# Designing a nanobody against tRNA 2-thiouridine synthesizing protein A

The target was tRNA 2-thiouridine synthesizing protein A from Hyphomicrobiales, possibly just one domain of it.

Target sequence: MAVKRRMAALLPVAGQGAYDTGMKTIPLDLRGLKCPLPVLRVRKALGEAAAGSLLVVECTDPLTSIDLPNLIRETGDAIESRPGEGPVLVFHIRKTASADPREPTP

Starting nanobody, numbered sequentially along the chain: QVQLQESGGGLEQAGDSLRLSCAASGLTVSSYDMGWFRQAPGKEREFVAYIEAKGGRTYYTNSVKGRFTISRDNAKNTVYLQMNSLKPEDTAVYYCARESPSRRPSNEFDFDYWGQGTQVTVSS

Structure prediction before any mutation:
């Protein structure tokens, strides 16, 4: 017995499994998810994203204002903007230039 | 053919421990993210615990943090939920589920297989 639950992002990433050539904007609609689920999805997306990609993350759980910055501090990626006011919290998160998020530069 | 089967549920007293198992047949769990969910009567199914295939990182809903532990035994094709310090609020049918691999960013979880569930009842 298999049960699937999907709420698709309707924007396909360019090409089926093709080139991941960098600098994409990747929408993540995480509204309605409670922590820790937004952290889990953002971490997965960062692990798959090419360096330079921008994640545009929409959340409604107020704990994301604590949990997502903590995640990004851990991964070494960057938050380029944090949510303003409103019921939807929008984060802009940049995947850093190398697949190695180590804090020192070579 | 292909299924996830939970077992190990039962009637417990508050403060007891219980381990649930989720054995897979006809499918593997070793390279897949796996989750546990639960549903109490009259309530929506809720997330309990999740384990990533790569790295084994785990996640828990706040109400079970520190009490429940998800783990896997790839040699036995089985996922576990160790439930310590049980409370009456933990009474529910517990389901395990396998998330399909994503080929691209996804805005939602995509669990392709679910077990039939095992009942856990905790009396005070």
């Amino acid at each position: 017995m298999a049960v699937k639950r999907r709420m698709a992002a309707l924007l396909p990433v360019a090409g089926q499994g093709a080139y991941d050539t960098g600098m994409k904007t990747i929408p993540l609609d995480l509204r309605g998810l409670k922590c820790p689920l937004p952290v889990l999805r953002v971490r997965k997306a960062l692990g798959e994203a090419a360096a330079g990609s921008l994640l545009v993350v929409e959340c409604t759980d107020p704990l994301t204002s604590i949990d997502l910055p903590n995640l990004i501090r851990e991964t070494g990626d960057a938050i380029e903007s944090r949510p303003g006011e409103g019921p939807v919290l929008v984060f802009h998160i940049r995947k850093t230039a190398s697949a190695d998020p180590r804090e020192p530069t070579p | 053919q292909v299924q996830l089967q939970e077992s190990g549920g039962g009637l417990e007293q508050a403060g007891d421990s219980l381990r649930l198992s989720c054995a897979a047949s006809g499918l593997t769990v070793s390279s897949y993210d796996m989750g546990w969910f639960r549903q109490a009567p009259g309530k929506e199914r809720e997330f309990v615990a999740y384990i990533e295939a790569k790295g084994g990182r785990t996640y828990y809903t706040n109400s079970v943090k520190g009490r429940f532990t998800i783990s896997r035994d790839n040699a036995k094709n089985t996922v576990y939920l160790q439930m310590n310090s049980l409370k009456p609020e933990d009474t529910a049918v517990y389901y395990c589920a396998r998330e399909s691999p994503s080929r691209r960013p996804s805005n939602e979880f995509d669990f392709d297989y679910w077990g039939q569930g095992t009942q856990v009842t905790v009396s005070s």

All structures and outcomes here are computed predictions, and none was measured in the lab.

## Step 1: D33T+N107L

The binder's D33, in CDR1, formed a salt bridge with target K44, while N107, in CDR3, rested against target L28 and D29. For the D33T+N107L variant, predicted binding deteriorated sharply, and no reliable pose emerged. Threonine cannot replace aspartate's charge, but either substitution could have been responsible.

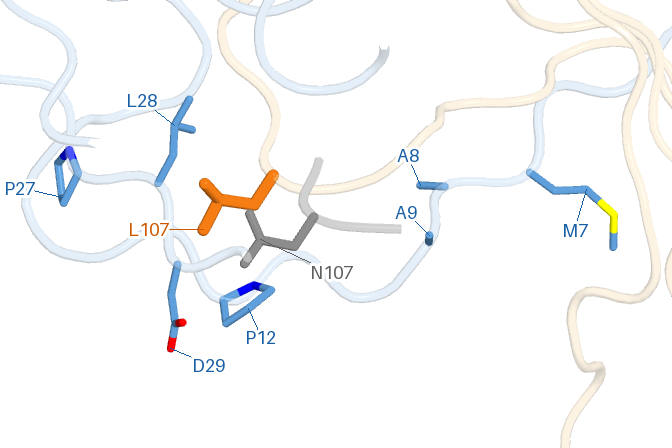
N107L near target P27, L28 and D29, with the old side chain in gray, the new one in orange and target residues in blue. These views use one predicted model apiece and draw its polar contacts as dashes; the text goes by what most predictions agree on, which may be fewer bonds.

## Step 2: Y50G

Y50, in the binder's CDR2, lay against L40 on a target helix. With Y50G in place, modelled binding fell steeply. The model could not settle on a docking position, probably because removing the ring left L40 without its cover.

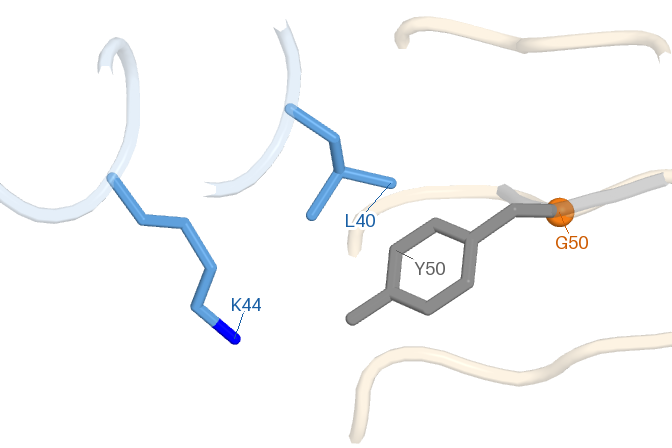
Y50G beside target L40 and K44.

## Step 3: R57L

The binder's R57, also in CDR2, made a salt bridge with target E74 and leaned on target R43 despite their like charges. The prediction placed R57L below the running best, with no dependable pose. Losing the E74 pairing apparently outweighed any relief from repulsion.

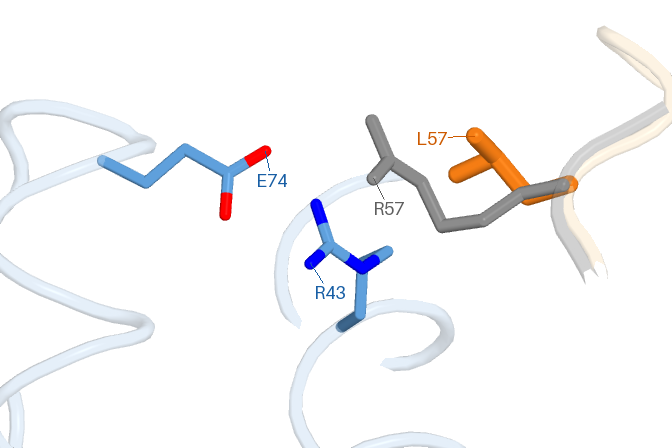
R57L with target R43 and E74.

## Step 4: N107G

This substitution removed the binder side chain that touched target L28 and D29. Our model estimated that N107G boosted binding, making it the running best. The pose shifted: the binder's G107 made a backbone hydrogen bond to target R41, and its S106 bonded backbone to backbone with target D29. Small, flexible glycine may have let the loop settle closer.

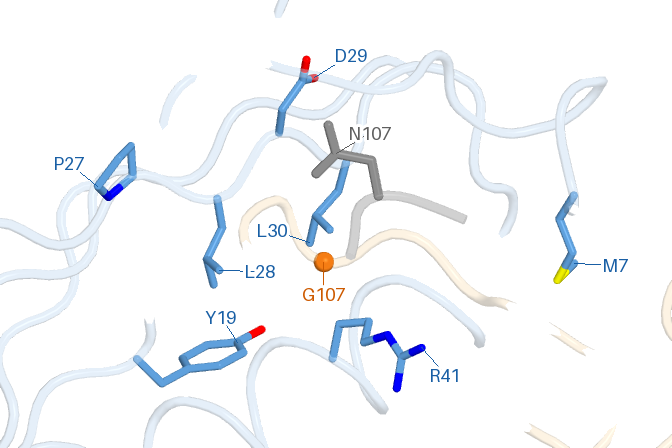
N107G near target L28, D29, L30 and R41.

## Step 5: S106D

S106, in the binder's CDR3, now held target D29 through the main chain. With S106D, the binder was expected to bind about as well as before, so serine stayed. The hydrogen bond survived a change of pose, as seems reasonable for a contact that uses no side chain.

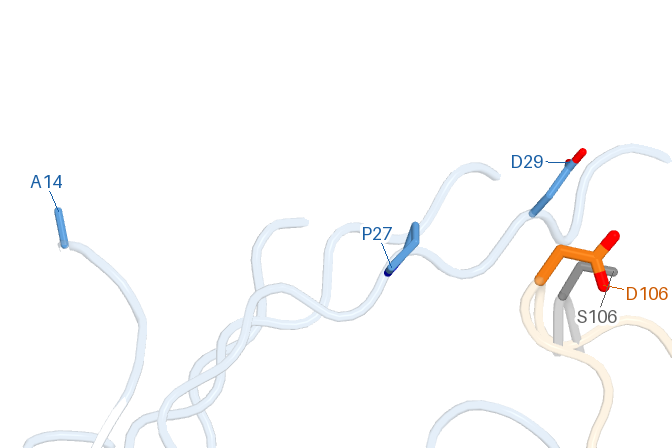
S106D near target P27 and D29.

## Step 6: Y59F+Y113D

The binder's Y59, in CDR2, covered target P36 and L40 and hydrogen-bonded to R43. Y113, in CDR3, had no consistent target contact. Versus the running best, Y59F+Y113D was predicted to bind far worse, and its placement was uncertain. Phenylalanine lacks the hydroxyl for bonding to R43, though Y113D might also have unsettled CDR3.

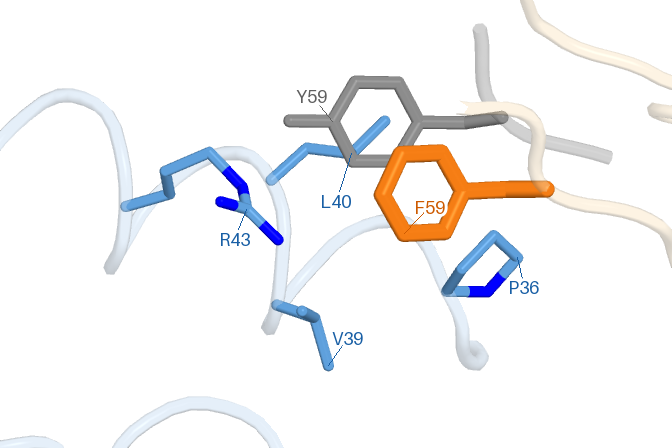
Y59F with target P36, V39, L40 and R43.

## Step 7: S100R

S100, in the binder's CDR3, made no lasting contact with the target. For S100R, predicted binding improved, and it joined N107G in the running best.

The arginine found no steady partner either, but the pose moved. Binder Y59 reached target V39, and binder P105 reached target I26. The binder's S106 traded its D29 bond for a backbone bond to target R41, while G107 lost its own. The benefit may have been indirect, as the contacts offer no clear explanation.

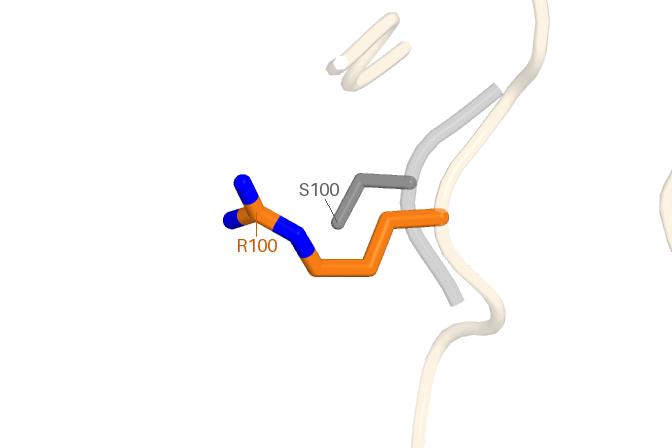
S100R, with no target residue close enough to be drawn.

## Step 8: F109V

The binder's F109, in CDR3, nestled among target L33, L37, L40 and R41. With F109V in place, computed binding fell drastically, leaving no trustworthy pose. Valine is hydrophobic too, but was probably too short to span this leucine-rich patch.

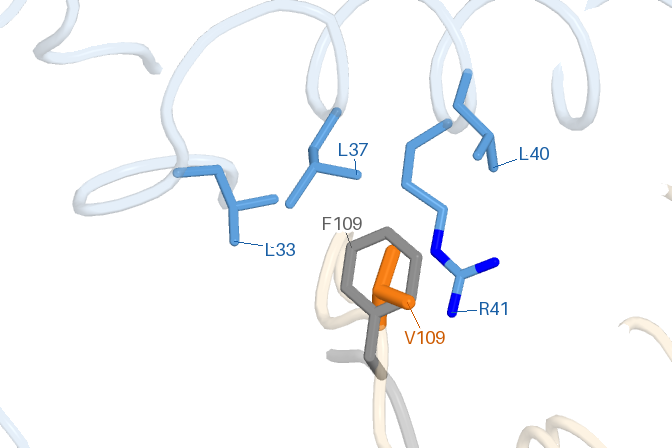
F109V among target L33, L37, L40 and R41.

## Step 9: G107P

The binder's G107 now only grazed target L28, D29, L30, L33 and R41. Modelling put G107P far below the running best. Proline packed against target L28 in an altered pose, but its rigid ring probably denied the loop a shape that glycine allowed.

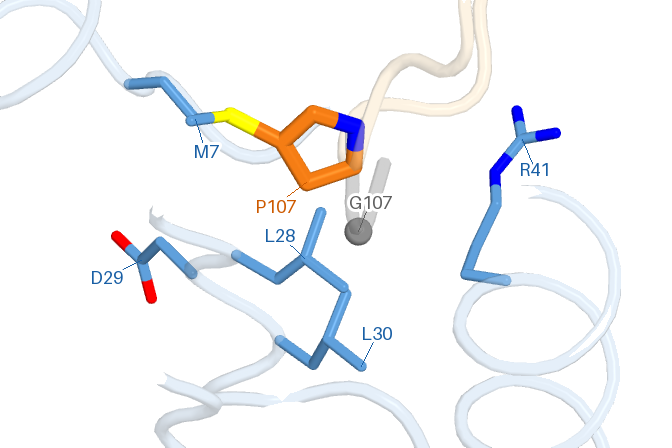
G107P near target L28, D29, L30 and R41.

## Step 10: E52F+Y59E

In the binder's CDR2, E52 had no regular partner, while Y59 touched target V39 and L40 and hydrogen-bonded to R43. Our model estimated that E52F+Y59E greatly diminished binding.

The new contacts looked attractive: F52 lay on target L40, R43 and K44, and E59 kept L40 while forming a salt bridge with R43. However, the pose changed and binder F109 lost target L33. That displacement or the missing tyrosine ring may have cost more than was gained.

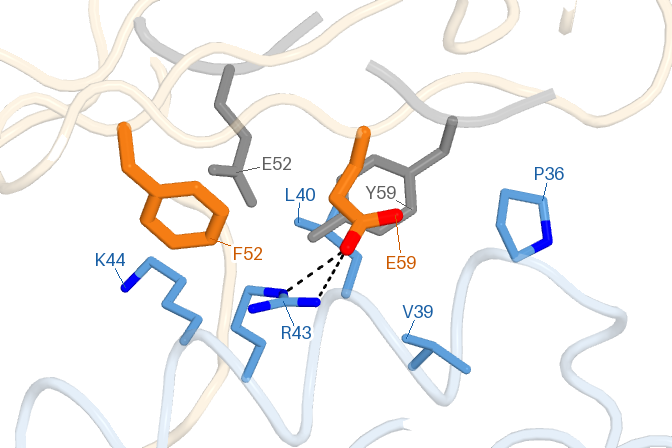
E52F+Y59E facing target V39, L40, R43 and K44.

## Step 11: E99W

The binder's E99, in CDR3, formed a salt bridge with target R41. With E99W, the binder was expected to bind much less avidly, and no convincing pose was found. A bulky, neutral ring was likely a poor replacement for an acid facing this basic helix.

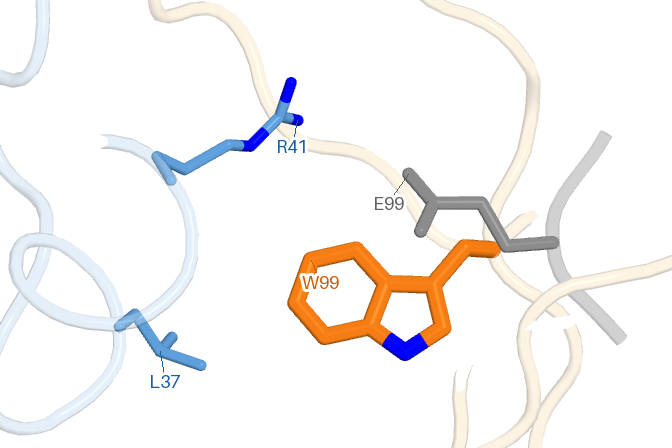
E99W beside target L37 and R41.

## Step 12: Y50R

This substitution put a positive charge where the binder's Y50 met target L40. Versus the running best, Y50R bound far worse in the prediction and could not be docked reliably. Since glycine had also fared badly, L40 seemed to need a broad, uncharged partner.

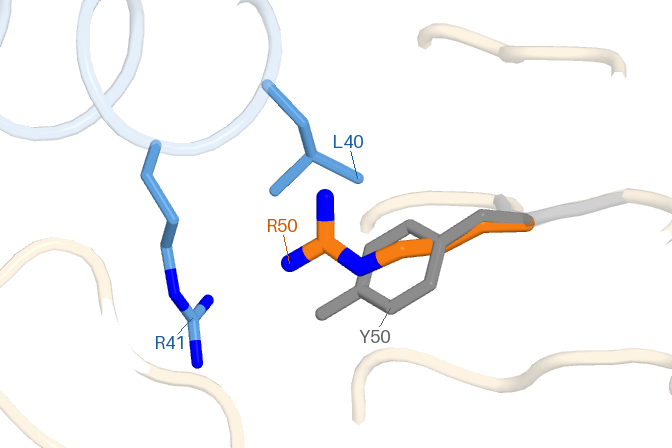
Y50R near target L40 and R41.

## Step 13: R57E

Here the charge was reversed at the binder's R57, which sat against target R43 and paired with E74. For R57E, predicted binding deteriorated severely. Glutamate did form a salt bridge with R43, but the E74 pairing was gone, the binder shifted, and its Y59 left target V39. Together with R57L, this suggested that reaching E74 mattered more than avoiding R43.

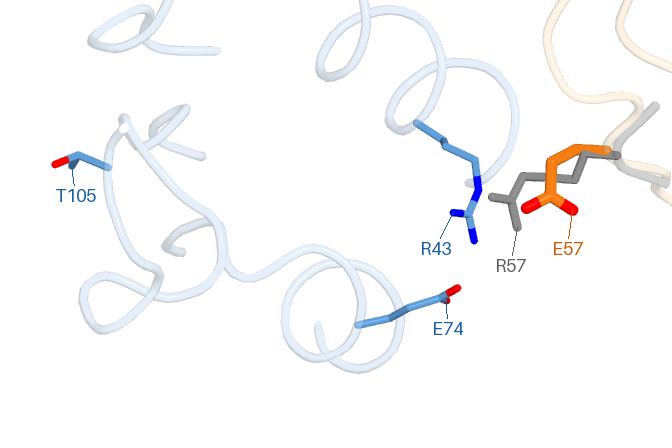
R57E with target R43 and E74.

## Step 14: S106Y+E108Y

The binder's S106 and E108, both in CDR3, each made a backbone hydrogen bond to target R41. With S106Y+E108Y in place, modelled binding fell.

Y108 kept its bond. Y106 instead spread over target I26, L28, A45 and E48 and hydrogen-bonded to E48, while binder Y59 lost target V39 as the pose moved. The added contacts do not explain the decline, although losing an acid near R41 may have contributed.

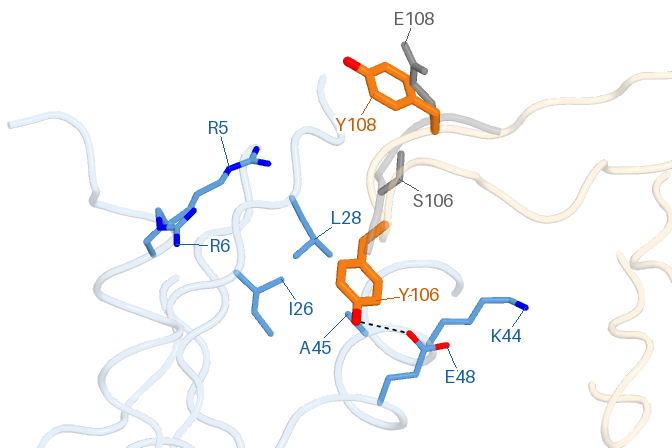
S106Y+E108Y near target I26, L28, A45 and E48.

## Step 15: G55Y+R103I

Neither the binder's G55, in CDR2, nor its R103, in CDR3, had a stable target contact. The prediction placed G55Y+R103I above the running best, and both substitutions were carried forward.

Y55 lay along the target's R102, E103 and P104, near the end of the chain, and hydrogen-bonded to E103. I103 packed against target R41, K44, A45 and E48, with a backbone bond to E48. In the new pose, binder E52 met target R102, binder R57 bonded to the backbone of target P101, and binder R100 made a backbone bond to target K44. Contacts with target V39 and I26 disappeared, as did the bond from binder S106 to target R41.

Tyrosine probably offered the target's tail a flat surface, while isoleucine suited the nonpolar stems of the helix's charged side chains. Their separate contributions remained unknown.

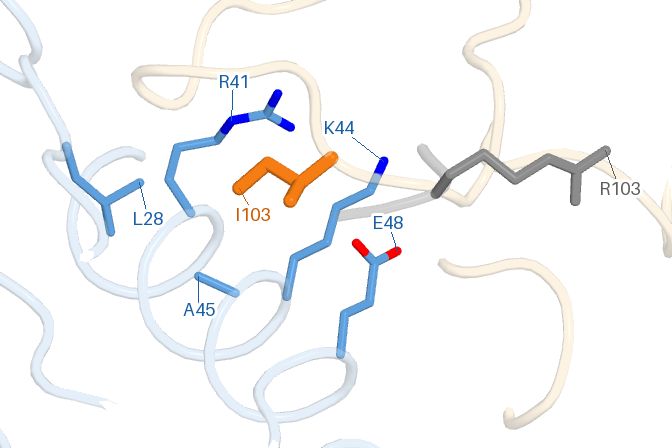
R103I against target R41, K44, A45 and E48.

## Step 16: P101I+S102D

In the binder's CDR3, P101 made a backbone hydrogen bond to target K44, and S102 brushed K44 and E48. Our model estimated that P101I+S102D diminished binding. Neither new residue held a contact. Binder E99 lost the salt bridge it then had with target K44, and I103 lost its R41 packing and E48 bond. Proline may have been bracing the loop, or aspartate may have been repelled by E48.

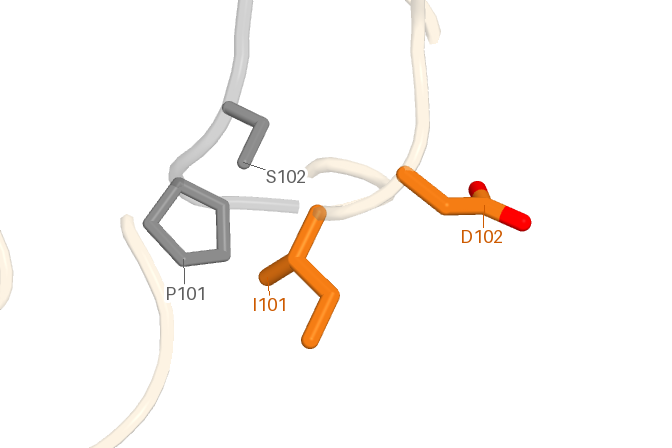
P101I+S102D, with no target residue near enough to be shown.

## Step 17: P101R+S102Y

The same two binder residues, next to target K44 and E48, were replaced with larger ones. With P101R+S102Y, the binder was predicted to bind far less avidly.

Both new residues only skimmed the target. The pose shifted, and although binder R57 gained target P106, it lost its E74 salt bridge, while binder E52 and Y55 left target R102. Both variants here removed proline, consistent with a bracing role but not proof of one.

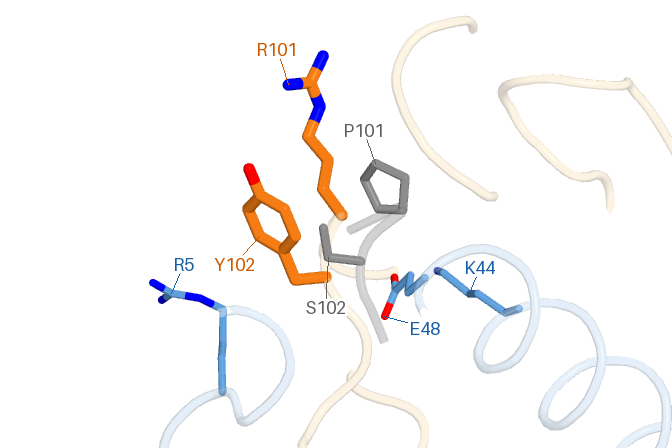
P101R+S102Y near target K44 and E48.

## Step 18: E52G+Y59H

The binder's E52 now rested on target R102, while Y59 covered target P36 and L40 and bonded to R43. Versus the running best, E52G+Y59H was computed to bind far worse, with no well-defined pose. Glycine gave up the side chain that met R102, and histidine has less reach than tyrosine, so either could have mattered.

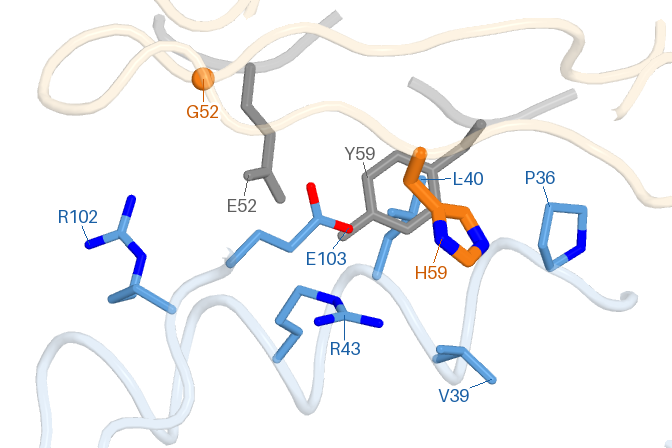
E52G+Y59H with target P36, L40, R43 and R102.

## What this target wants from a binder

The best design combined G55Y+S100R+R103I+N107G. It was predicted to bind far better than the start, with a confidently modelled interface.

Final sequence: QVQLQESGGGLEQAGDSLRLSCAASGLTVSSYDMGWFRQAPGKEREFVAYIEAKYGRTYYTNSVKGRFTISRDNAKNTVYLQMNSLKPEDTAVYYCARERPSIRPSGEFDFDYWGQGTQVTVSS

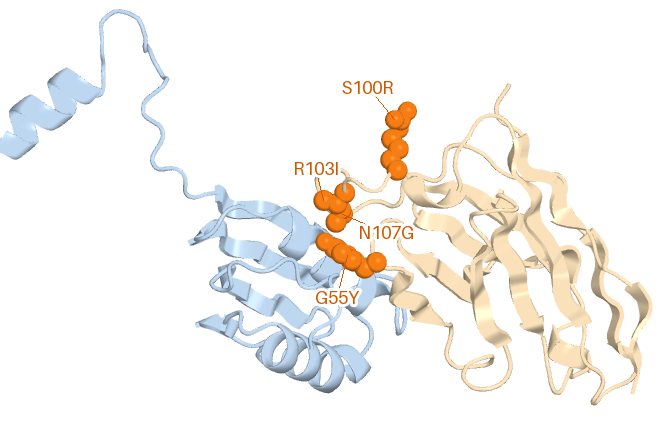
The final complex, with the target in pale blue, the binder in pale orange and side chains that differ from the start as orange spheres.

The predictions favor aromatic cover for the target's hydrophobic patch: binder F109 on L33, L37 and L40, Y50 on L40, and framework F47 on P36 and L37. Y59 adds packing and a hydrogen bond to target R43, though it was only ever changed alongside another residue.

Around that core, they favor acids at binder positions 33 and 99 for target K44 and R41, with firmer evidence for E99, and arginine at 57 for target E74. In CDR3, they favor glycine at 107, arginine at 100 and probably proline at 101, in a loop whose backbone bonds to target D29, R41, K44 and E48. Binder Y55 and I103, supported as a pair, extend the interface to the target's tail and along its helix.

The modelled results argue against shrinking F109 or Y50, putting arginine at 50, removing the charge of E99 or R57, or stiffening position 107. They also caution against judging a substitution by its new contacts alone, since several variants gained a salt bridge or extra packing and still lost predicted binding.